Designing a minibinder against RimM

RimM is a bacterial ribosome maturation factor that helps assemble the small ribosomal subunit. The site is a surface of strands and loops, with both hydrophobic and acidic side chains. Structures and binding changes alike come from a prediction of each variant's interface, and none is measured.

Target sequence: MIKEYLEVGKIVGTHGIKGECRVELWCDGGDFFSCFTTLYLDKDGKESISVKSRPHKNIALMKIKGIDNIDDAIPLVGKVLYINRDDCPLPEDVYFVQDIIGCEVRDINDGTVYGKVTDVLYTGANDVYEIKASDGKTYLMPKIDEIVKEINVYEEYILIEPMKGLFDED

Starting binder, 69 residues: DEEDREEATDIILEIIAIMQKHGIYDELKEWLKEKQKRNNFLYVQGDSENRITLEELKEFLKNIKRRIR

Predicted starting complex, target first:
Amino acid sequence: MIKEYLEVGKIVGTHGIKGECRVELWCDGGDFFSCFTTLYLDKDGKESISVKSRPHKNIALMKIKGIDNIDDAIPLVGKVLYINRDDCPLPEDVYFVQDIIGCEVRDINDGTVYGKVTDVLYTGANDVYEIKASDGKTYLMPKIDEIVKEINVYEEYILIEPMKGLFDED
Amino acid sequence: DEEDREEATDIILEIIAIMQKHGIYDELKEWLKEKQKRNNFLYVQGDSENRITLEELKEFLKNIKRRIR
């Protein structure tokens, strides 16, 4: 199921006495995170915050409008931060990891269900999908055009033409 | 570099085949997760600063072949 609000980080502490927050990043770094000026505090987008942030080492430092002292920032520690997916348009054939996870992997020719994607692993050359079958076995599948023929995150399926040995443990 | 990417893909496929045949796939997953800790969870993309090099892949393949003898 497509999620309108996507996890991008977590408030893990305060910074200074003027209400800045330290953000653990679950995205492509502090420069990328700093592009978002509206964030959400829940998966349904019910509570939004206006922010300005900057990279700091491997985290971001974030100023929330209206949070001007450490006492007001402390209760926010532990909160997960979300973006609206529409604020991060993606190029064609680029997918949110959270949309790929849970997709059913099916053979394009005979409809055999191999399992569901449980993780996306990054190698630098191509992504590798971890697939968990209904019997609990796990498989690794590179995302390459020879194998992956169609991705439909709206219908939650991936059509593949597997290479020999990819799902053949016996 | 497209030729290097194709070679890296071939090596990854060989690593996956070896690991699945010998039941050691967790080692590849753990190695990739170590590298991936600098990457985001938001969407799939290449990051040149965190890219696993072709030489690192070759060394990993060599090491797992030695260990399964």

The binder initially lays two helices near target L121, T123 and L140, and runs a loop past target W26 and F96. Each candidate carries mutations to the current lead, the best design so far, and is compared with it. Position numbers refer to the binder, and target residues are identified as such.

1. What do L to P at position 32, Q to A at 45 and D to W at 47 do? The calculation disfavors them. No reliable pose emerges. Proline may disrupt the second helix where leucine rests on target L121 and T123, though any of the three could contribute.

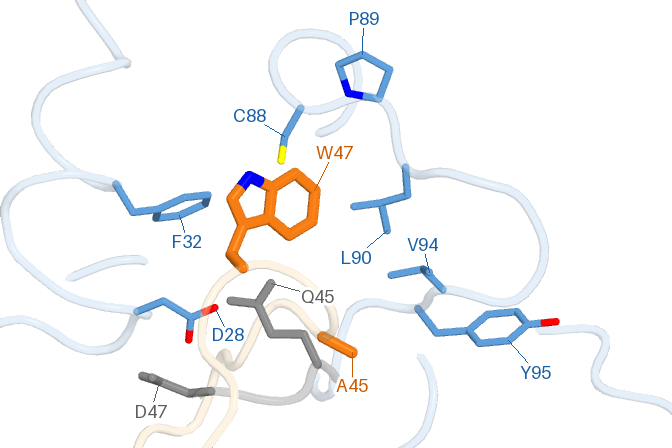
Q to A at 45 and D to W at 47 near target D28, F32 and Y95, with old side chains gray, new ones orange and target residues blue. These views use one predicted model apiece and draw its polar contacts as dashes; a bond that most other predictions lack is treated as absent in the text.

2. How do Q to K at position 20, V to T at 44 and R to N at 51 fare? Predicted affinity increases, and all three carry forward. Threonine keeps valine's backbone pairing with target Y95 and adds a hydrogen bond there, a plausible benefit of its hydroxyl. Position 20 switches its hydrogen bond from target L166 to G165, while 51 stays against target G124.

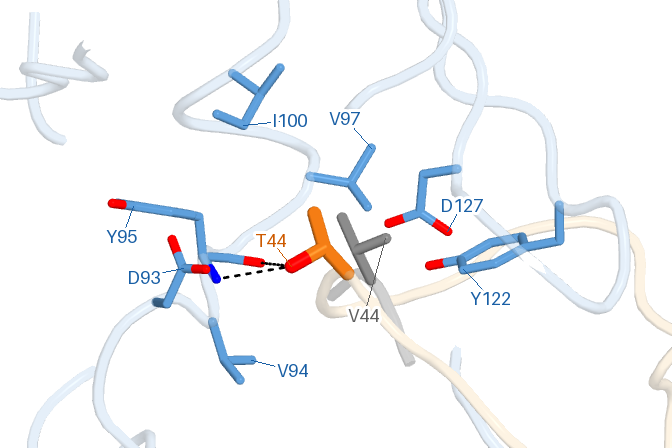
V to T at 44, near target V94, Y95 and D127.

3. What about Q to L at position 36 and Q to K at 45? Predicted affinity decreases. Lysine gains a salt bridge to target D28, but the glutamines' hydrogen bonds to the backbone of target Y122 and D93 disappear, which may cost more.

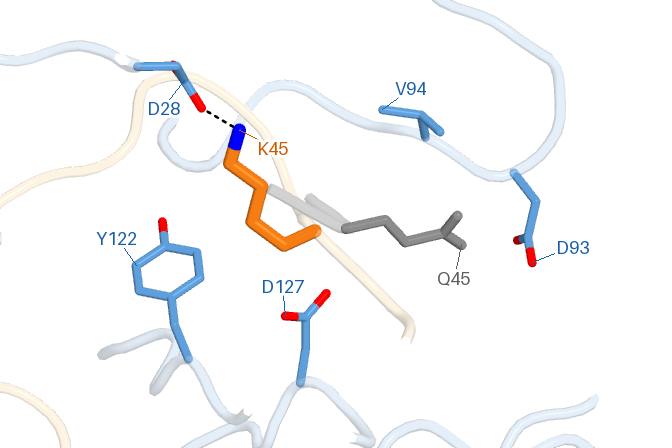
Q to K at 45, near target D28, D93 and Y122.

4. What follows from N to G at position 40 and E to N at 49? The calculation favors the pair, which joins the lead. Glycine gives up most contact with target W26, while N49 finds target Y122. Added loop flexibility, or one less negative charge near an acidic surface, may help.

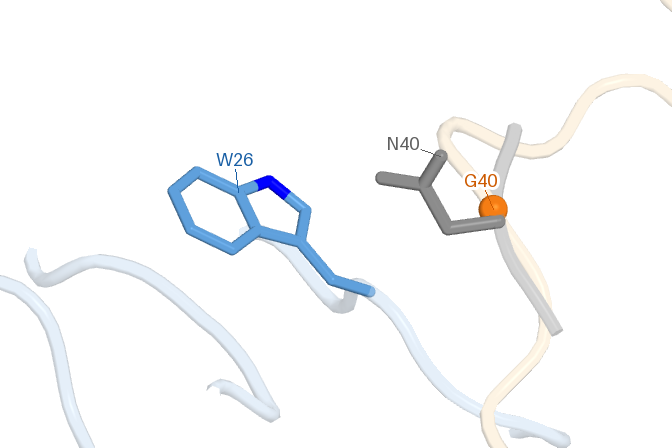
N to G at 40, beside target W26.

5. How do Y to D at position 25, L to R at 32 and N to G at 49 compare? Predicted affinity decreases sharply. The binder has no dependable placement. Charges replace side chains resting on target T138 and L121 to T123, and 49 loses the side chain that met target Y122, so several causes are possible.

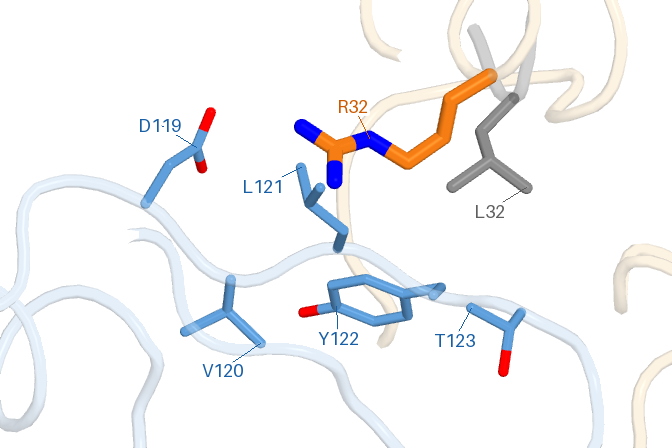
L to R at 32, overlaid on the earlier pose near target L121 and T123.

6. What happens with N to P at position 39, F to M at 41, Y to S at 43 and G replacing D at 47? Predicted affinity increases, and all four carry forward. The loop appears to slip by one residue. M41 takes over the backbone pairing with target V97 and nestles among target L6, C27, F32, I83 and F96, while L42 meets target F32 and V94. S43 pairs with the backbone of target Y95 and hydrogen-bonds to target D127 and Y129. P39 rests on target W26, and G47 bonds to the backbone of target A125. The gain belongs to the set as a whole.

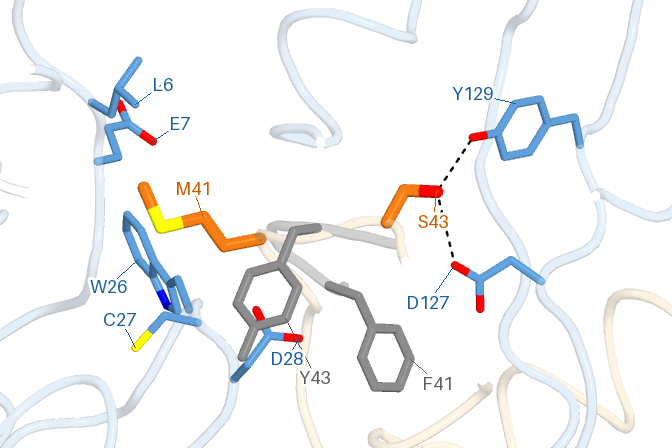
Y to S at 43 and F to M at 41 near target L6, C27, D127 and Y129, with the old binder overlaid on the new pose.

7. What does L to F at position 32 do? Predicted affinity is essentially unchanged, so the current lead stays. The ring covers the same target residues as leucine, L121 and T123.

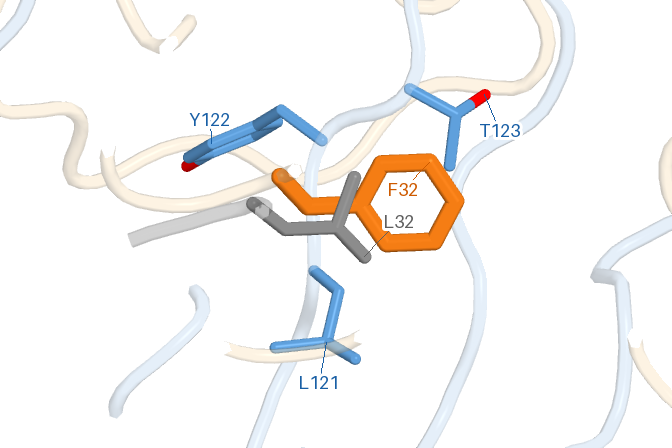
L to F at 32, near target L121 and T123.

8. And M to Q at position 41? The calculation disfavors it. Glutamine hydrogen-bonds to the backbone of target E7 but loses target L6, F32 and I83. Although similar in length to methionine, it probably suits this oily pocket less well.

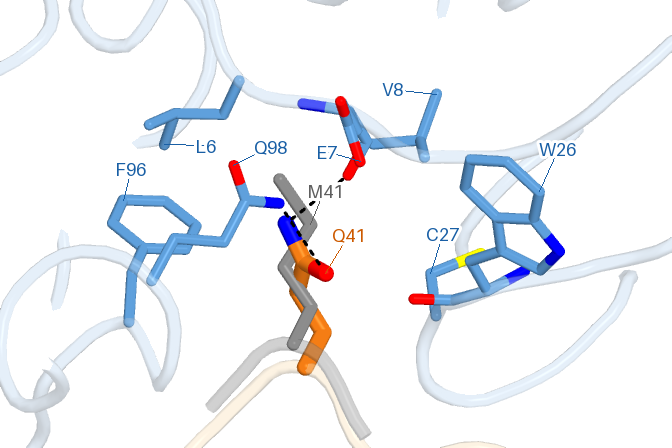
M to Q at 41, among target L6, E7, C27 and F96.

9. What comes of L to D at position 42 and N to S at 50? Predicted affinity decreases steeply. The pose becomes uncertain. Aspartate would put a charge against hydrophobic target F32, V94 and F96, close to acidic target D28. Serine may also be too short to keep asparagine's hydrogen bond to target Y122.

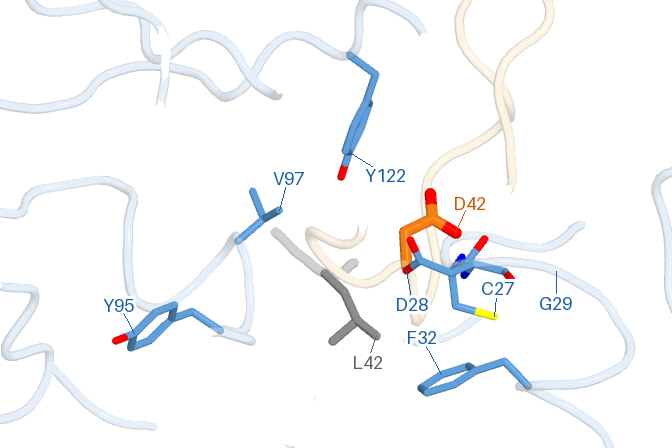
L to D at 42, overlaid on the earlier pose near target D28 and F32.

10. How does Q to E at position 36 fare? The calculation is indifferent, and glutamine stays. Both side chains lie against target Y122, suggesting that this contact tolerates a charge.

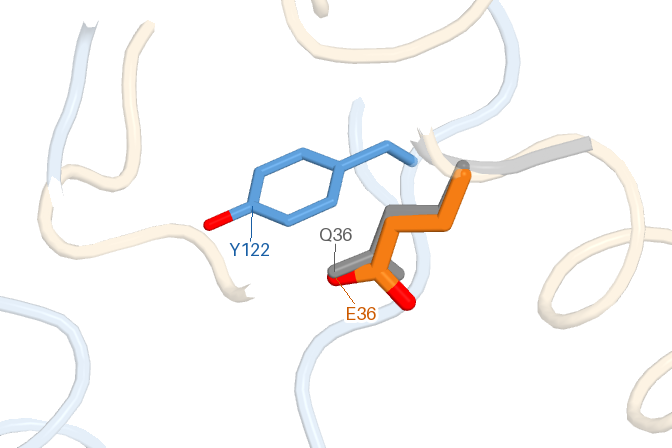
Q to E at 36, beside target Y122.

11. What about L to P at position 42? It is strongly disfavored by the calculation. No convincing complex forms. Leucine both packs and makes backbone hydrogen bonds to target D28 and Y122. Proline has no backbone NH and constrains the chain, so it probably cannot fill either role well.

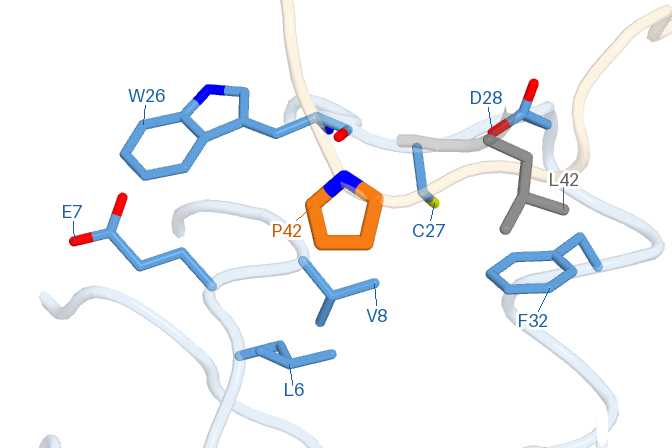
L to P at 42, overlaid on the earlier pose near target C27, D28 and F32.

12. What do I to S at position 16, G to R at 40, S to N at 43 and N to Q at 50 do? Predicted affinity decreases greatly. Position 16 loses target P142, 43 loses its bonds to target D127 and Y129, and 50 moves from target Y122 to G124. R40's new contact with target Y122 apparently cannot offset these scattered losses.

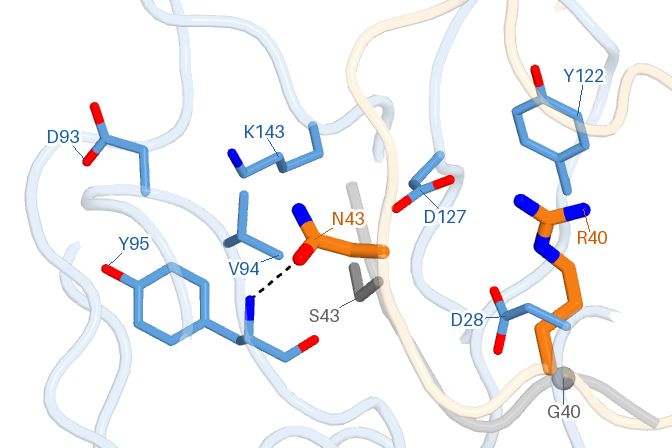
S to N at 43 and G to R at 40, near target Y95, Y122 and D127.

13. How do A to M at position 8 and L to I at 13 compare? The calculation favors them, and both enter the lead. Methionine reaches target G124 and A125, where alanine only grazed the latter. I13 keeps target M163 but leaves P142, and binder I16 gains target L166. The first helix may sit more snugly.

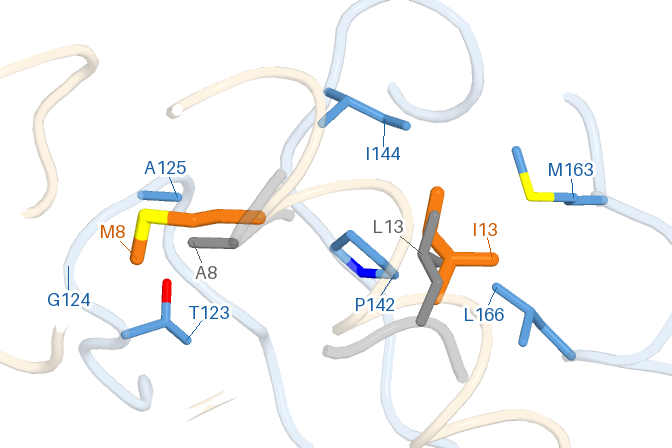
L to I at 13 and A to M at 8, near target G124, A125 and M163.

14. What follows from I to F at position 12, A to S at 17, L to T at 42 and S to F at 43? Predicted affinity decreases markedly. The binder shifts. F12 reaches target V128 and P142, but T42 loses leucine's hydrophobic contacts, F43 loses serine's hydrogen bonds, and S17 holds no lasting contact. A disturbed loop is one likely cause.

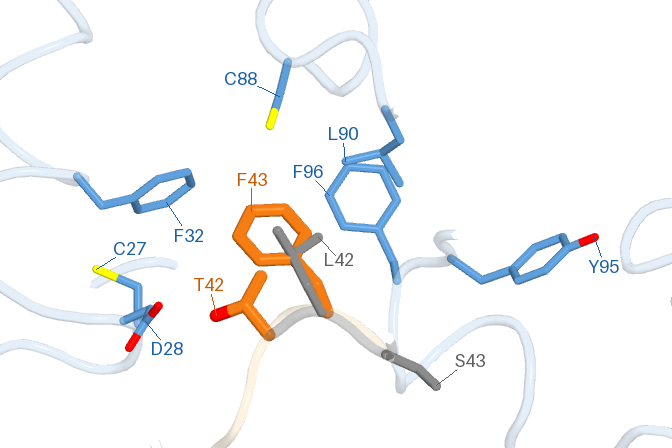
S to F at 43 and L to T at 42, near target D28, F32 and F96.

15. What happens with I to V at position 16, K to R at 29 and S to F at 43? The calculation disfavors the combination. Valine loses target V128 and P142, while arginine keeps the salt bridges to target D119 and E130. F43 packs widely, including on target F32, L90 and F96, but gives up the bonds to target Y95, D127 and Y129. More hydrophobic contact does not ensure a better prediction.

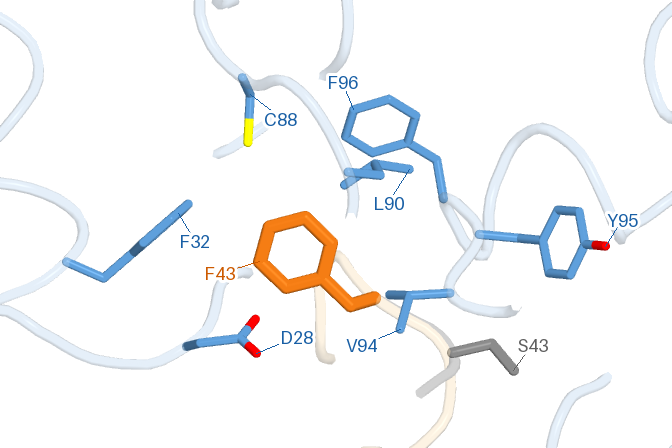
S to F at 43 near target F32, L90 and F96, with the old binder overlaid on the new pose.

16. How do L to F at position 32 and N to L at 50 fare? Predicted affinity decreases. Both positions keep their packing partners, but leucine cannot make asparagine's hydrogen bond to the backbone of target Y122, a likely cost.

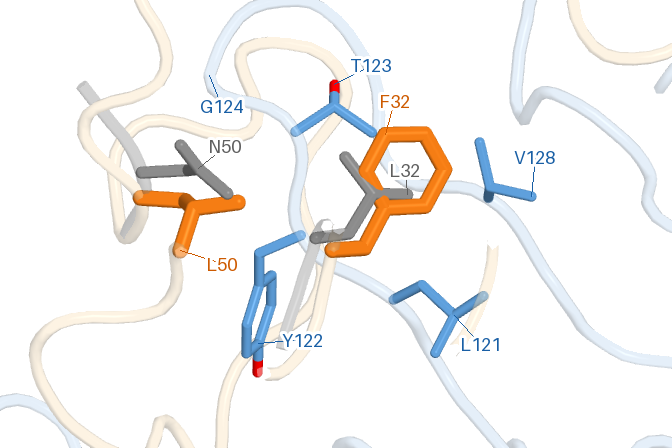
L to F at 32 and N to L at 50, near target L121, Y122 and T123.

17. What about Q to L at position 36 and I to G at 52? The calculation strongly disfavors them. L36 adds target T123, and position 52 loses only a glancing contact. These changes hardly explain so large a drop; isoleucine may support the binder's own fold.

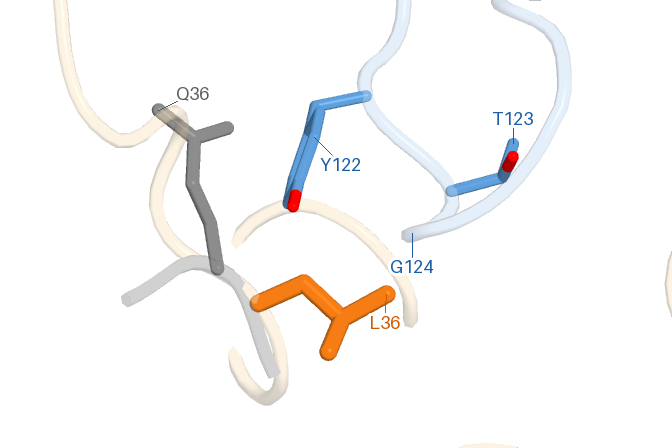
Q to L at 36, near target Y122 and T123.

18. What comes of A to G at position 17, K to E at 20, Y to F at 25 and K to D at 33? Predicted affinity decreases. Position 33 loses its salt bridge to target D119, 20 loses target D168, and 25 loosens from target T138 and L140. Reversing two charges beside acidic residues probably hurts, and glycine may weaken the helix.

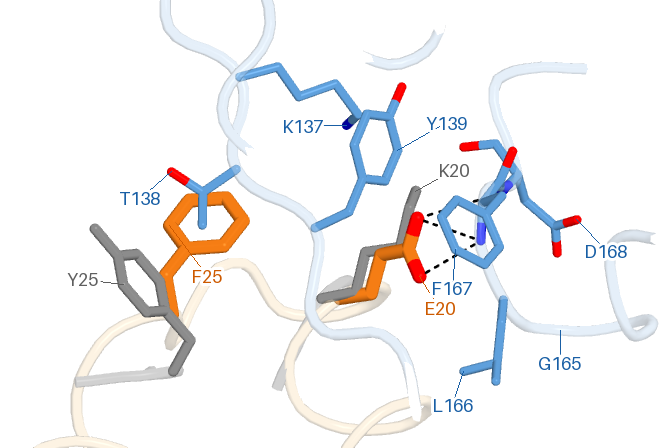
K to E at 20 and Y to F at 25, near target T138, Y139 and D168.

19. What does L to F at position 32 do on the current lead? Predicted affinity increases, and the mutation is kept. The ring still covers target L121 and T123, while binder G40 gains a backbone bond to target Y122 and M41 reaches target V8. The contacts do not clearly explain why this mutation was neutral before positions 8 and 13 changed. Its gain here points to position 50 as the cost in candidate 16.

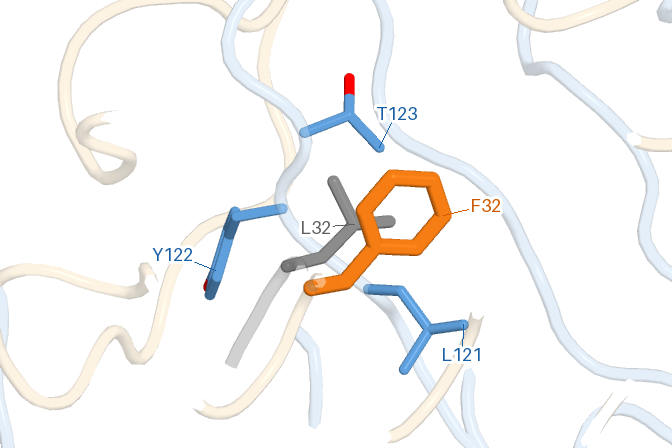
L to F at 32, beside target L121, Y122 and T123.

Candidate 19 is the best design overall, with a confidently modelled interface and predicted affinity far above the start.

Final binder: DEEDREEMTDIIIEIIAIMKKHGIYDELKEWFKEKQKRPGMLSTQGGSNNNITLEELKEFLKNIKRRIR

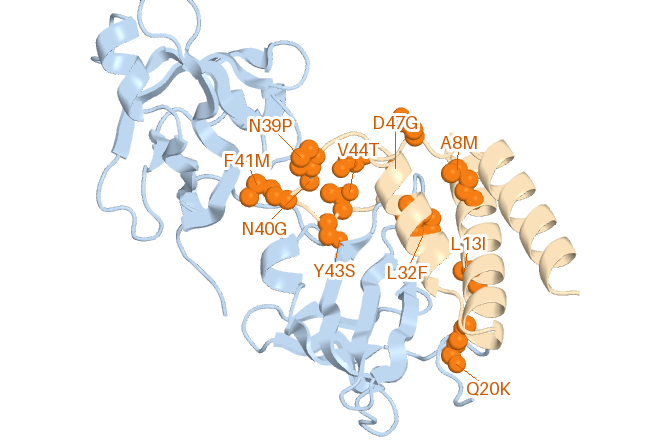
The final complex, with the target pale blue, the binder pale orange and side chains that differ from the start as orange spheres.

The predictions favor a loop that combines hydrophobic anchors with backbone hydrogen bonds. The clearest evidence is for methionine at 41, among target L6, V8, C27 and F96, and leucine at 42, against target V94 and F96. Combined mutations also support a small hydroxyl at 43 for target D127 and Y129, and asparagine at 50 for the backbone of target Y122.

Along the helices, they favor phenylalanine at 32 over target L121 and T123, at least in the final setting. Evidence from combinations supports methionine at 8, isoleucine at 13 and 16, tyrosine at 25, and lysines at 20, 29 and 33 near target D168, E130 and D119.

They disfavor glutamine at 41 and proline at 42. With less certainty, they warn against proline or charge at 32, acids at 20, 33 or 42, smaller side chains at 16 or 52, and trading the hydrogen bonds at 43 and 50 for bulk.